# Side-chain replacements in a minibinder against a bacterial peroxiredoxin

The starting design was a 65-residue helical minibinder, modelled against a bacterial peroxiredoxin family protein.

Target sequence: MFEEQNDRKLCIICSKGTLDMAYPGMVLANAALMEGIDASIFFTFWGLDMITDKKMDHLKCTPLGNPSMAMPNGMGIPNFMAMLPGMTDFATSMMKKEMEKLDFPPPREYLQTIADAGGKLYACKMTADMMKLTEDDLFEEVEGIVGAMEFLEIADGAQVIFV

Starting binder sequence: SMSPEEIAADQAVGKALLKEAIEELADHEDARNLLKKVYARFPLSAREARQLIQFLRAFKEEQNQ

Predicted complex (target, then binder):
């Protein structure tokens, strides 16, 4: 064992699957694993898009309803512009280029790195049932589909962060 | 307020501006794709068209640095 063992556990609940909101949980899980902290991610609601095999390479974001996305001069994007057809694809492409510039890998590659480092990935059973998804529909590295009580057992003694 | 005829004329100017911008920004795939979708599907006033075109010019300039 070349890493220091400690009793710390981190459990992250990821509830959003937009490209911009996909990253905070992955960043925290990766940082925890680099420090020898056990890390698990529980994907619920729209967060399941991050681990759905057909969707995880196609996550999108939009300036619509997101005033933090600004024009190059720092001013907010006018509503008419945020609503334009094609703006979601444009914003998604710009976000991908920004993540690449910051050396963040795409979500599939990042989740693979997390799993390879010992991170555990779980799908919410209620959401999987609602979306009619089975384990065959999920990213290969997903540990399983778990209910709320099983998640609470996994999270026992852990710091829990909701994103 | 503008009459229907004035609105249509203004949108015709906007559409002409977008058509010209599609050619100007053709080498920027993301900008070209957005402009083509807007041109085909969403009427803009001349002012709105100018705002979109300036926005896309700014992004093209930053990517060329």
């Amino acid at each position: 064992m070349f890493e220091e063992q400690n009793d710390r556990k981190l459990c992250i609940i990821c509830s959003k699957g937009t490209l911009d909101m996909a990253y905070p949980g992955m960043v925290l899980a990766n940082a925890a694993l680099m420090e020898g902290i056990d890390a698990s991610i529980f994907f619920t609601f729209w967060g399941l898009d991050m681990i759905t095999d057909k969707k995880m390479d196609h996550l999108k974001c939009t300036p619509l309803g997101n005033p933090s996305m600004a024009m190059p001069n720092g001013m907010g994007i006018p509503n008419f512009m945020a609503m334009l057809p094609g703006m979601t694809d444009f914003a998604t492409s710009m976000m991908k280029k920004e993540m690449e510039k910051l050396d963040f890998p795409p979500p599939r590659e990042y989740l693979q790195t997390i799993a390879d480092a010992g991170g555990k990935l779980y799908a919410c059973k209620m959401t999987a049932d609602m979306m009619k998804l089975t384990e065959d529909d999920l990213f290969e590295e997903v540990e399983g589909i778990v209910g709320a009580m099983e998640f609470l057992e996994i999270a026992d003694g852990a710091q829990v962060i909701f994103v | 307020s503008m009459s229907p005829e004035e609105i249509a004329a203004d949108q015709a100017v906007g559409k002409a501006l977008l058509k010209e911008a599609i050619e100007e920004l053709a080498d920027h795939e993301d900008a070209r794709n957005l402009l083509k979708k807007v041109y085909a599907r969403f009427p803009l006033s001349a002012r709105e068209a100018r705002q979109l075109i300036q926005f896309l010019r700014a992004f093209k300039e930053e990517q060329n640095q």

The binder's second and third helices lay across a largely hydrophobic surface that included target P72, F80, M81, L84, M87, F90 and M94. Binder D30 and K37 formed salt bridges with target K97 and D89, respectively.

Nothing here was measured experimentally; all structures and binding effects are computational predictions. Each mutant was compared with the parent sequence, meaning the best design up to that point.

## E48→Q

Computationally, the binder carrying E48→Q bound comparably to the parent sequence, which was retained. Glutamate and glutamine at this third-helix position both rested against target F80, suggesting that the charge mattered little.

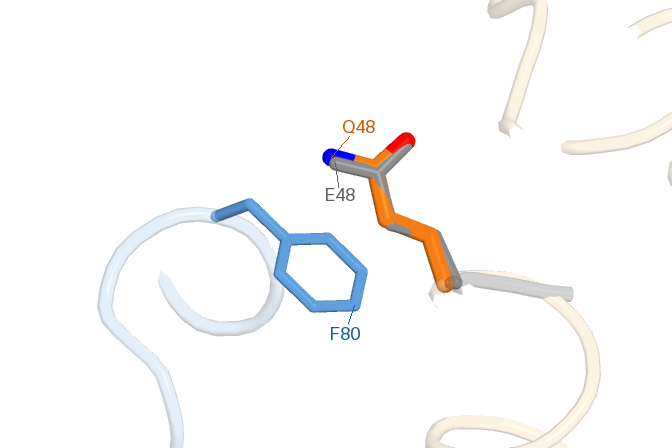
E48→Q beside target F80, with the old side chain gray, the new one orange and target residues blue. In every panel, a dashed line is a polar contact in that particular model; some don't hold up in repeat predictions, and the text doesn't count them.

## L56→R

Per the model, L56→R probably impaired recognition of the target severely, and it was dropped. The third-helix leucine had touched target F90, whereas the mutant could not be placed reliably. A long, charged side chain presumably suited this aromatic surface poorly.

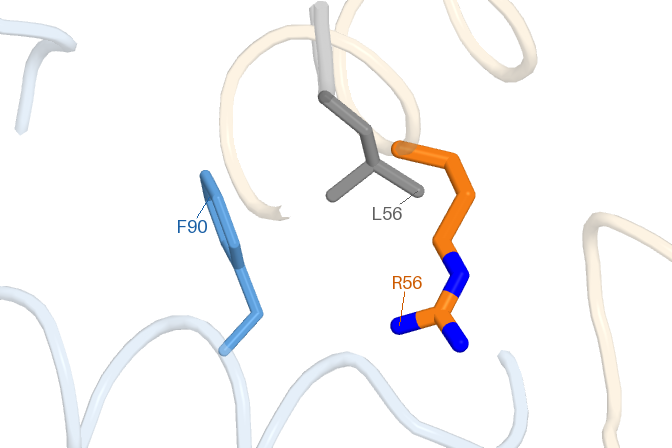
L56→R beside target F90.

## Q51→F

Think of Q51→F as a neutral replacement for predicted binding; it was not kept. On the third helix, phenylalanine extended glutamine's contact with target F80 to P78 and M81. However, binder L52 lost target M81 and binder F59 lost target P72, perhaps cancelling the gain.

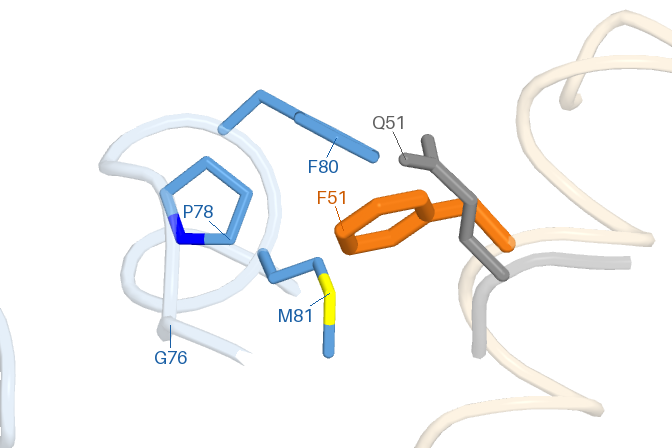
Q51→F with target G76, P78, F80 and M81.

## L34→T

Computationally, the L34→T mutant bound less well than the parent sequence and was set aside. From the second helix, leucine had covered target G86, M87 and F90. No dependable pose emerged with threonine, which may be too short and polar for that patch.

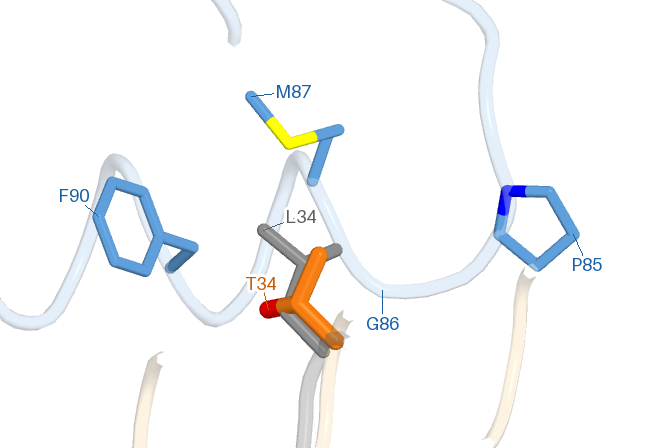
L34→T with target P85, G86, M87 and F90.

## L34→K

Per the model, L34→K probably weakened recognition greatly, so leucine stayed. The mutant's placement was again uncertain. Lysine has ample length, but burying its charge against target M87 and F90 would likely be costly.

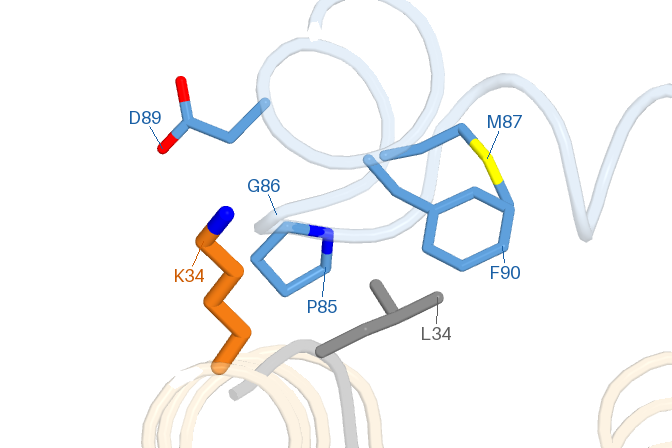
L34→K, laid onto the parent's pose, with target P85, G86, M87, D89 and F90.

## F59→V

Think of F59→V as a predicted upgrade to binding; this mutant became the parent sequence. Late in the third helix, valine kept phenylalanine's contacts with target F90 and M94 but gave up P72. The contacts alone did not explain the gain, though the ring may have been crowded.

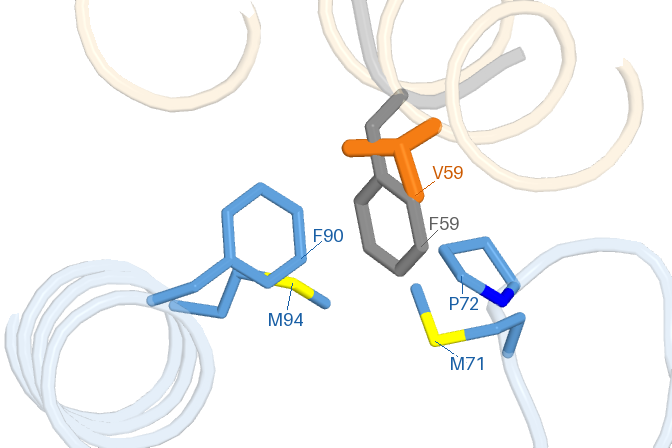
F59→V with target M71, P72, F90 and M94.

## R41→Q + L52→E

Computationally, the binder carrying R41→Q + L52→E bound far less well than the parent sequence and was discarded. Second-helix R41 had touched target P85, and third-helix L52 had met target M81 and L84. The mutant had no trustworthy pose. A carboxylate facing hydrophobic residues is a plausible cause, but neither replacement was tested alone.

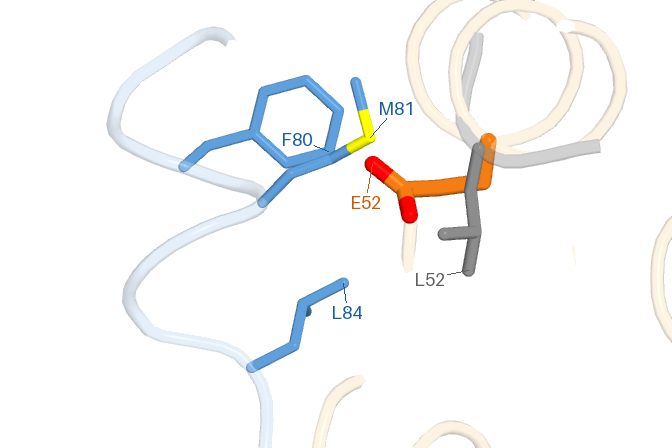
L52→E, laid onto the parent's pose, with target F80, M81 and L84.

## E48→Q alongside V59

Per the model, E48→Q probably left recognition intact in the parent sequence now carrying V59. Glutamine again preserved the contact with target F80, and again it was not adopted.

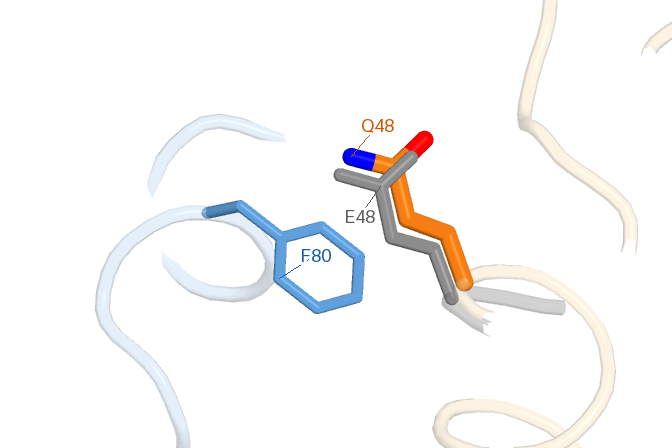
E48→Q next to target F80.

## D30→N + A58→Y

Think of D30→N + A58→Y as a predicted downgrade to binding; neither was kept. On the second helix, asparagine still touched target F90 and hydrogen-bonded to S93, but lost the salt bridge to K97. On the third, alanine had only grazed target N73, while tyrosine lay against M71 and P72. Either the lost charge or the added bulk could have been responsible.

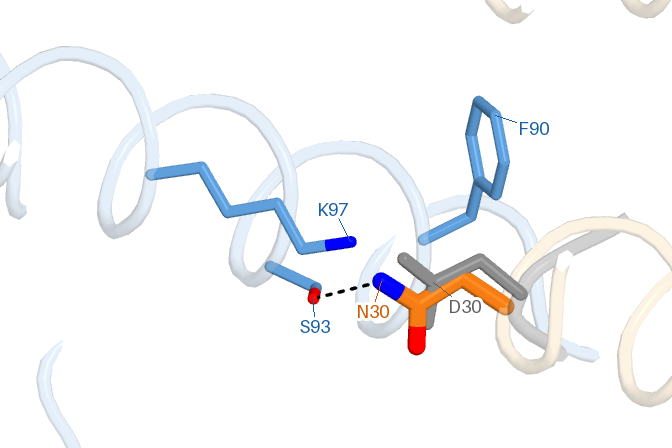
D30→N with target F90, S93 and K97.

## E48→V

Computationally, the E48→V mutant compared unfavorably with the parent sequence and was rejected. Valine still touched target F80, but binder L44 and Q51 no longer did, and binder F55 lost target M81. Unlike glutamate and glutamine, valine is branched near the backbone and less suited to helices, which may have shifted its neighbors.

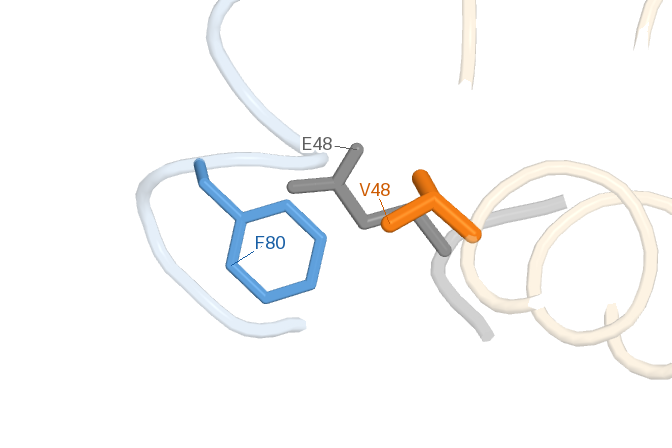
E48→V beside target F80.

## H28→F

Per the model, H28→F probably enhanced recognition, and it entered the parent sequence. This loop histidine had made no consistent contact, whereas phenylalanine reached target F90 and M94. Extending the hydrophobic interface apparently outweighed binder V59 losing touch with target F90.

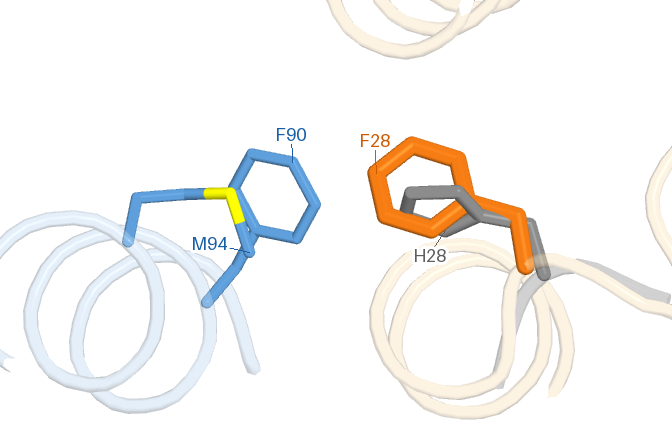
H28→F with target F90 and M94.

## F42→V + E48→Q

Think of F42→V + E48→Q as an upgrade to modelled binding; both were carried forward. Valine, in the loop before the third helix, kept the contacts with target L84 and P85, and glutamine stayed on target F80. Binder F55 gained contact with target P72. Since E48→Q had been neutral in earlier backgrounds, the smaller loop residue was the likelier contributor, perhaps letting the binder settle better.

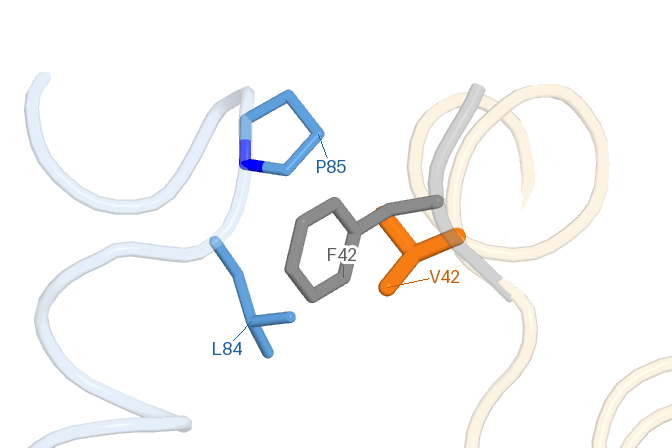
F42→V with target L84 and P85.

## L34→F + V59→S

Computationally, the binder carrying L34→F + V59→S bound better than the parent sequence and succeeded it. Phenylalanine retained target G86, M87 and F90 and added L84 and P85, while binder position 59 switched from target P72 to F90. Broader coverage by the ring is a reasonable explanation, but the credit could not be divided.

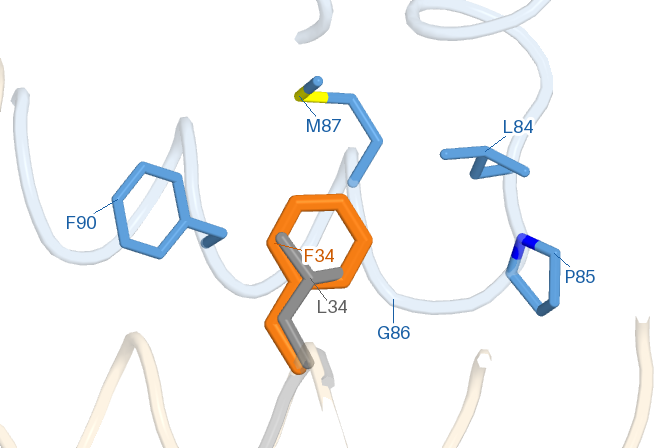
L34→F with target L84, P85, G86, M87 and F90.

## K37→T

Per the model, K37→T probably left recognition unchanged, and lysine stayed. This second-helix replacement traded the salt bridge with target D89 for contact with P85, while binder F34 lost target P85 and binder A58 lost target P72. That salt bridge therefore seemed dispensable.

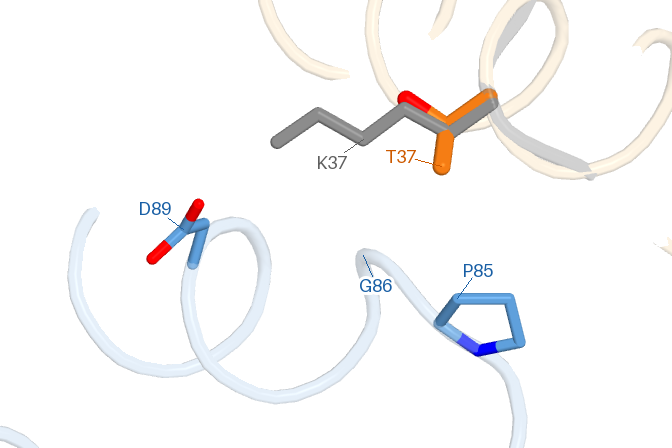
K37→T with target P85, G86 and D89.

## F34→W + L56→F

Think of F34→W + L56→F as a large predicted downgrade; the parent sequence stood. Tryptophan reached target M81 and hydrogen-bonded to the P85 backbone, while phenylalanine kept target F90 and added M81.

Elsewhere, binder L52 gained target F80, and binder F55 and A58 gained target M75. Yet binder F28 and F55 lost target F90, and binder A58 lost target P72. Together, the larger rings may have crowded their neighbors off F90, a cost the new contacts did not repay.

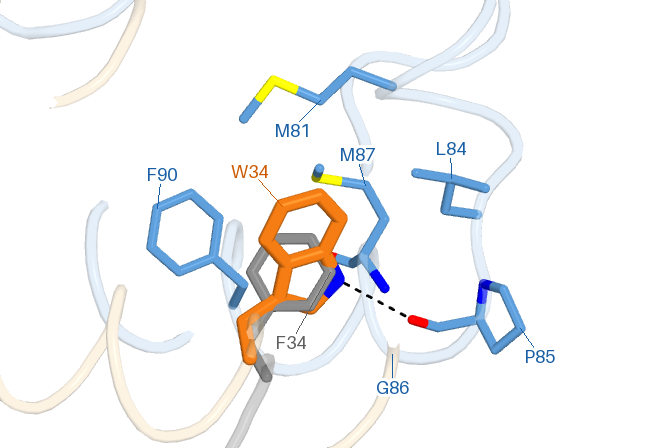
F34→W with target M81, L84, P85, G86, M87 and F90.

## S59→V + E62→Y

Computationally, the S59→V + E62→Y mutant bound about as well as the parent sequence and was not adopted. Valine added target P72 and M94 to serine's contact with F90. Near the third helix's end, tyrosine exchanged a backbone hydrogen bond with target K101 for contact with P72 and a hydrogen bond to E98. Why these additions brought no gain was unclear.

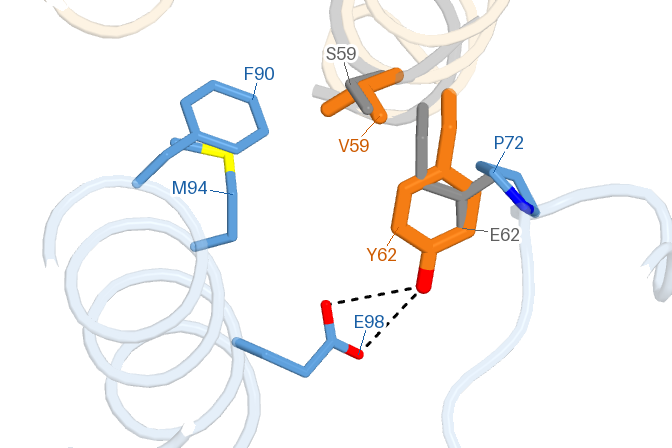
S59→V + E62→Y with target P72, F90, M94 and E98.

## L44→Y + E62→K

Per the model, L44→Y + E62→K probably impaired recognition sharply, and both were dropped. The loop leucine had rested on target F80, but tyrosine found no lasting contact, and binder V42 lost target L84. Lysine gave up the backbone hydrogen bond to target K101 and merely brushed E98 and K101. A disturbed loop, the charge reversal or both may have been responsible.

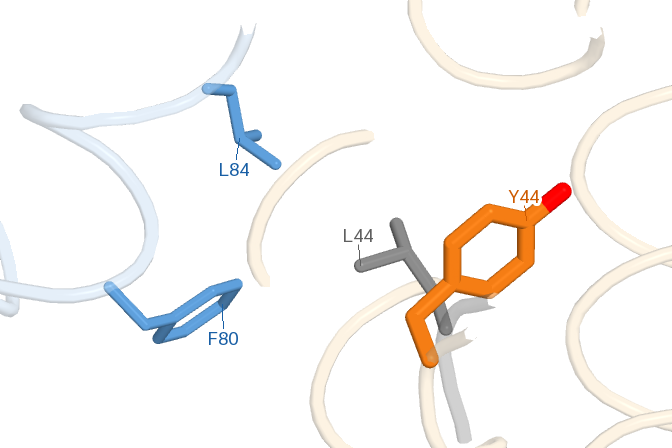
L44→Y with target F80 and L84.

## The final design and what the target wants

The best design came from the L34→F + V59→S mutant and was predicted to bind far better than the start, with a confidently modelled interface. Overall, it carried H28→F + L34→F + F42→V + E48→Q + F59→S.

Final binder sequence: SMSPEEIAADQAVGKALLKEAIEELADFEDARNFLKKVYARVPLSARQARQLIQFLRASKEEQNQ

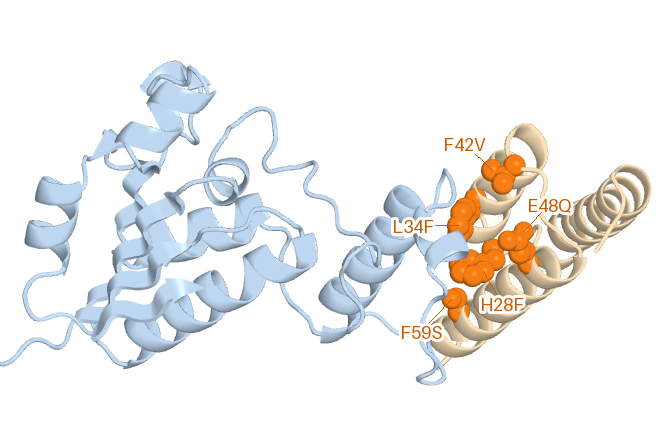
The final complex, with the target pale blue, the binder pale orange and side chains that differ from the start as orange spheres.

The predictions favor hydrophobic coverage of the target from F80 to M94, especially around F90. On the binder, that means phenylalanine at 28 and 34, alongside the retained L44, L52, F55 and L56. Smaller side chains appear to suit 42 (valine) and 59 (valine or serine). Position 48 accepts glutamate or glutamine, and D30 seems worth keeping opposite target K97, whereas 37 and 51 each tolerated a change.

The predictions disfavor a small polar residue at binder position 34, valine at 48, and charge within the hydrophobic contact at 34, 56 and possibly 52. They also argue against enlarging 34 and 56 together to tryptophan and phenylalanine, or pairing tyrosine at 44 with lysine at 62.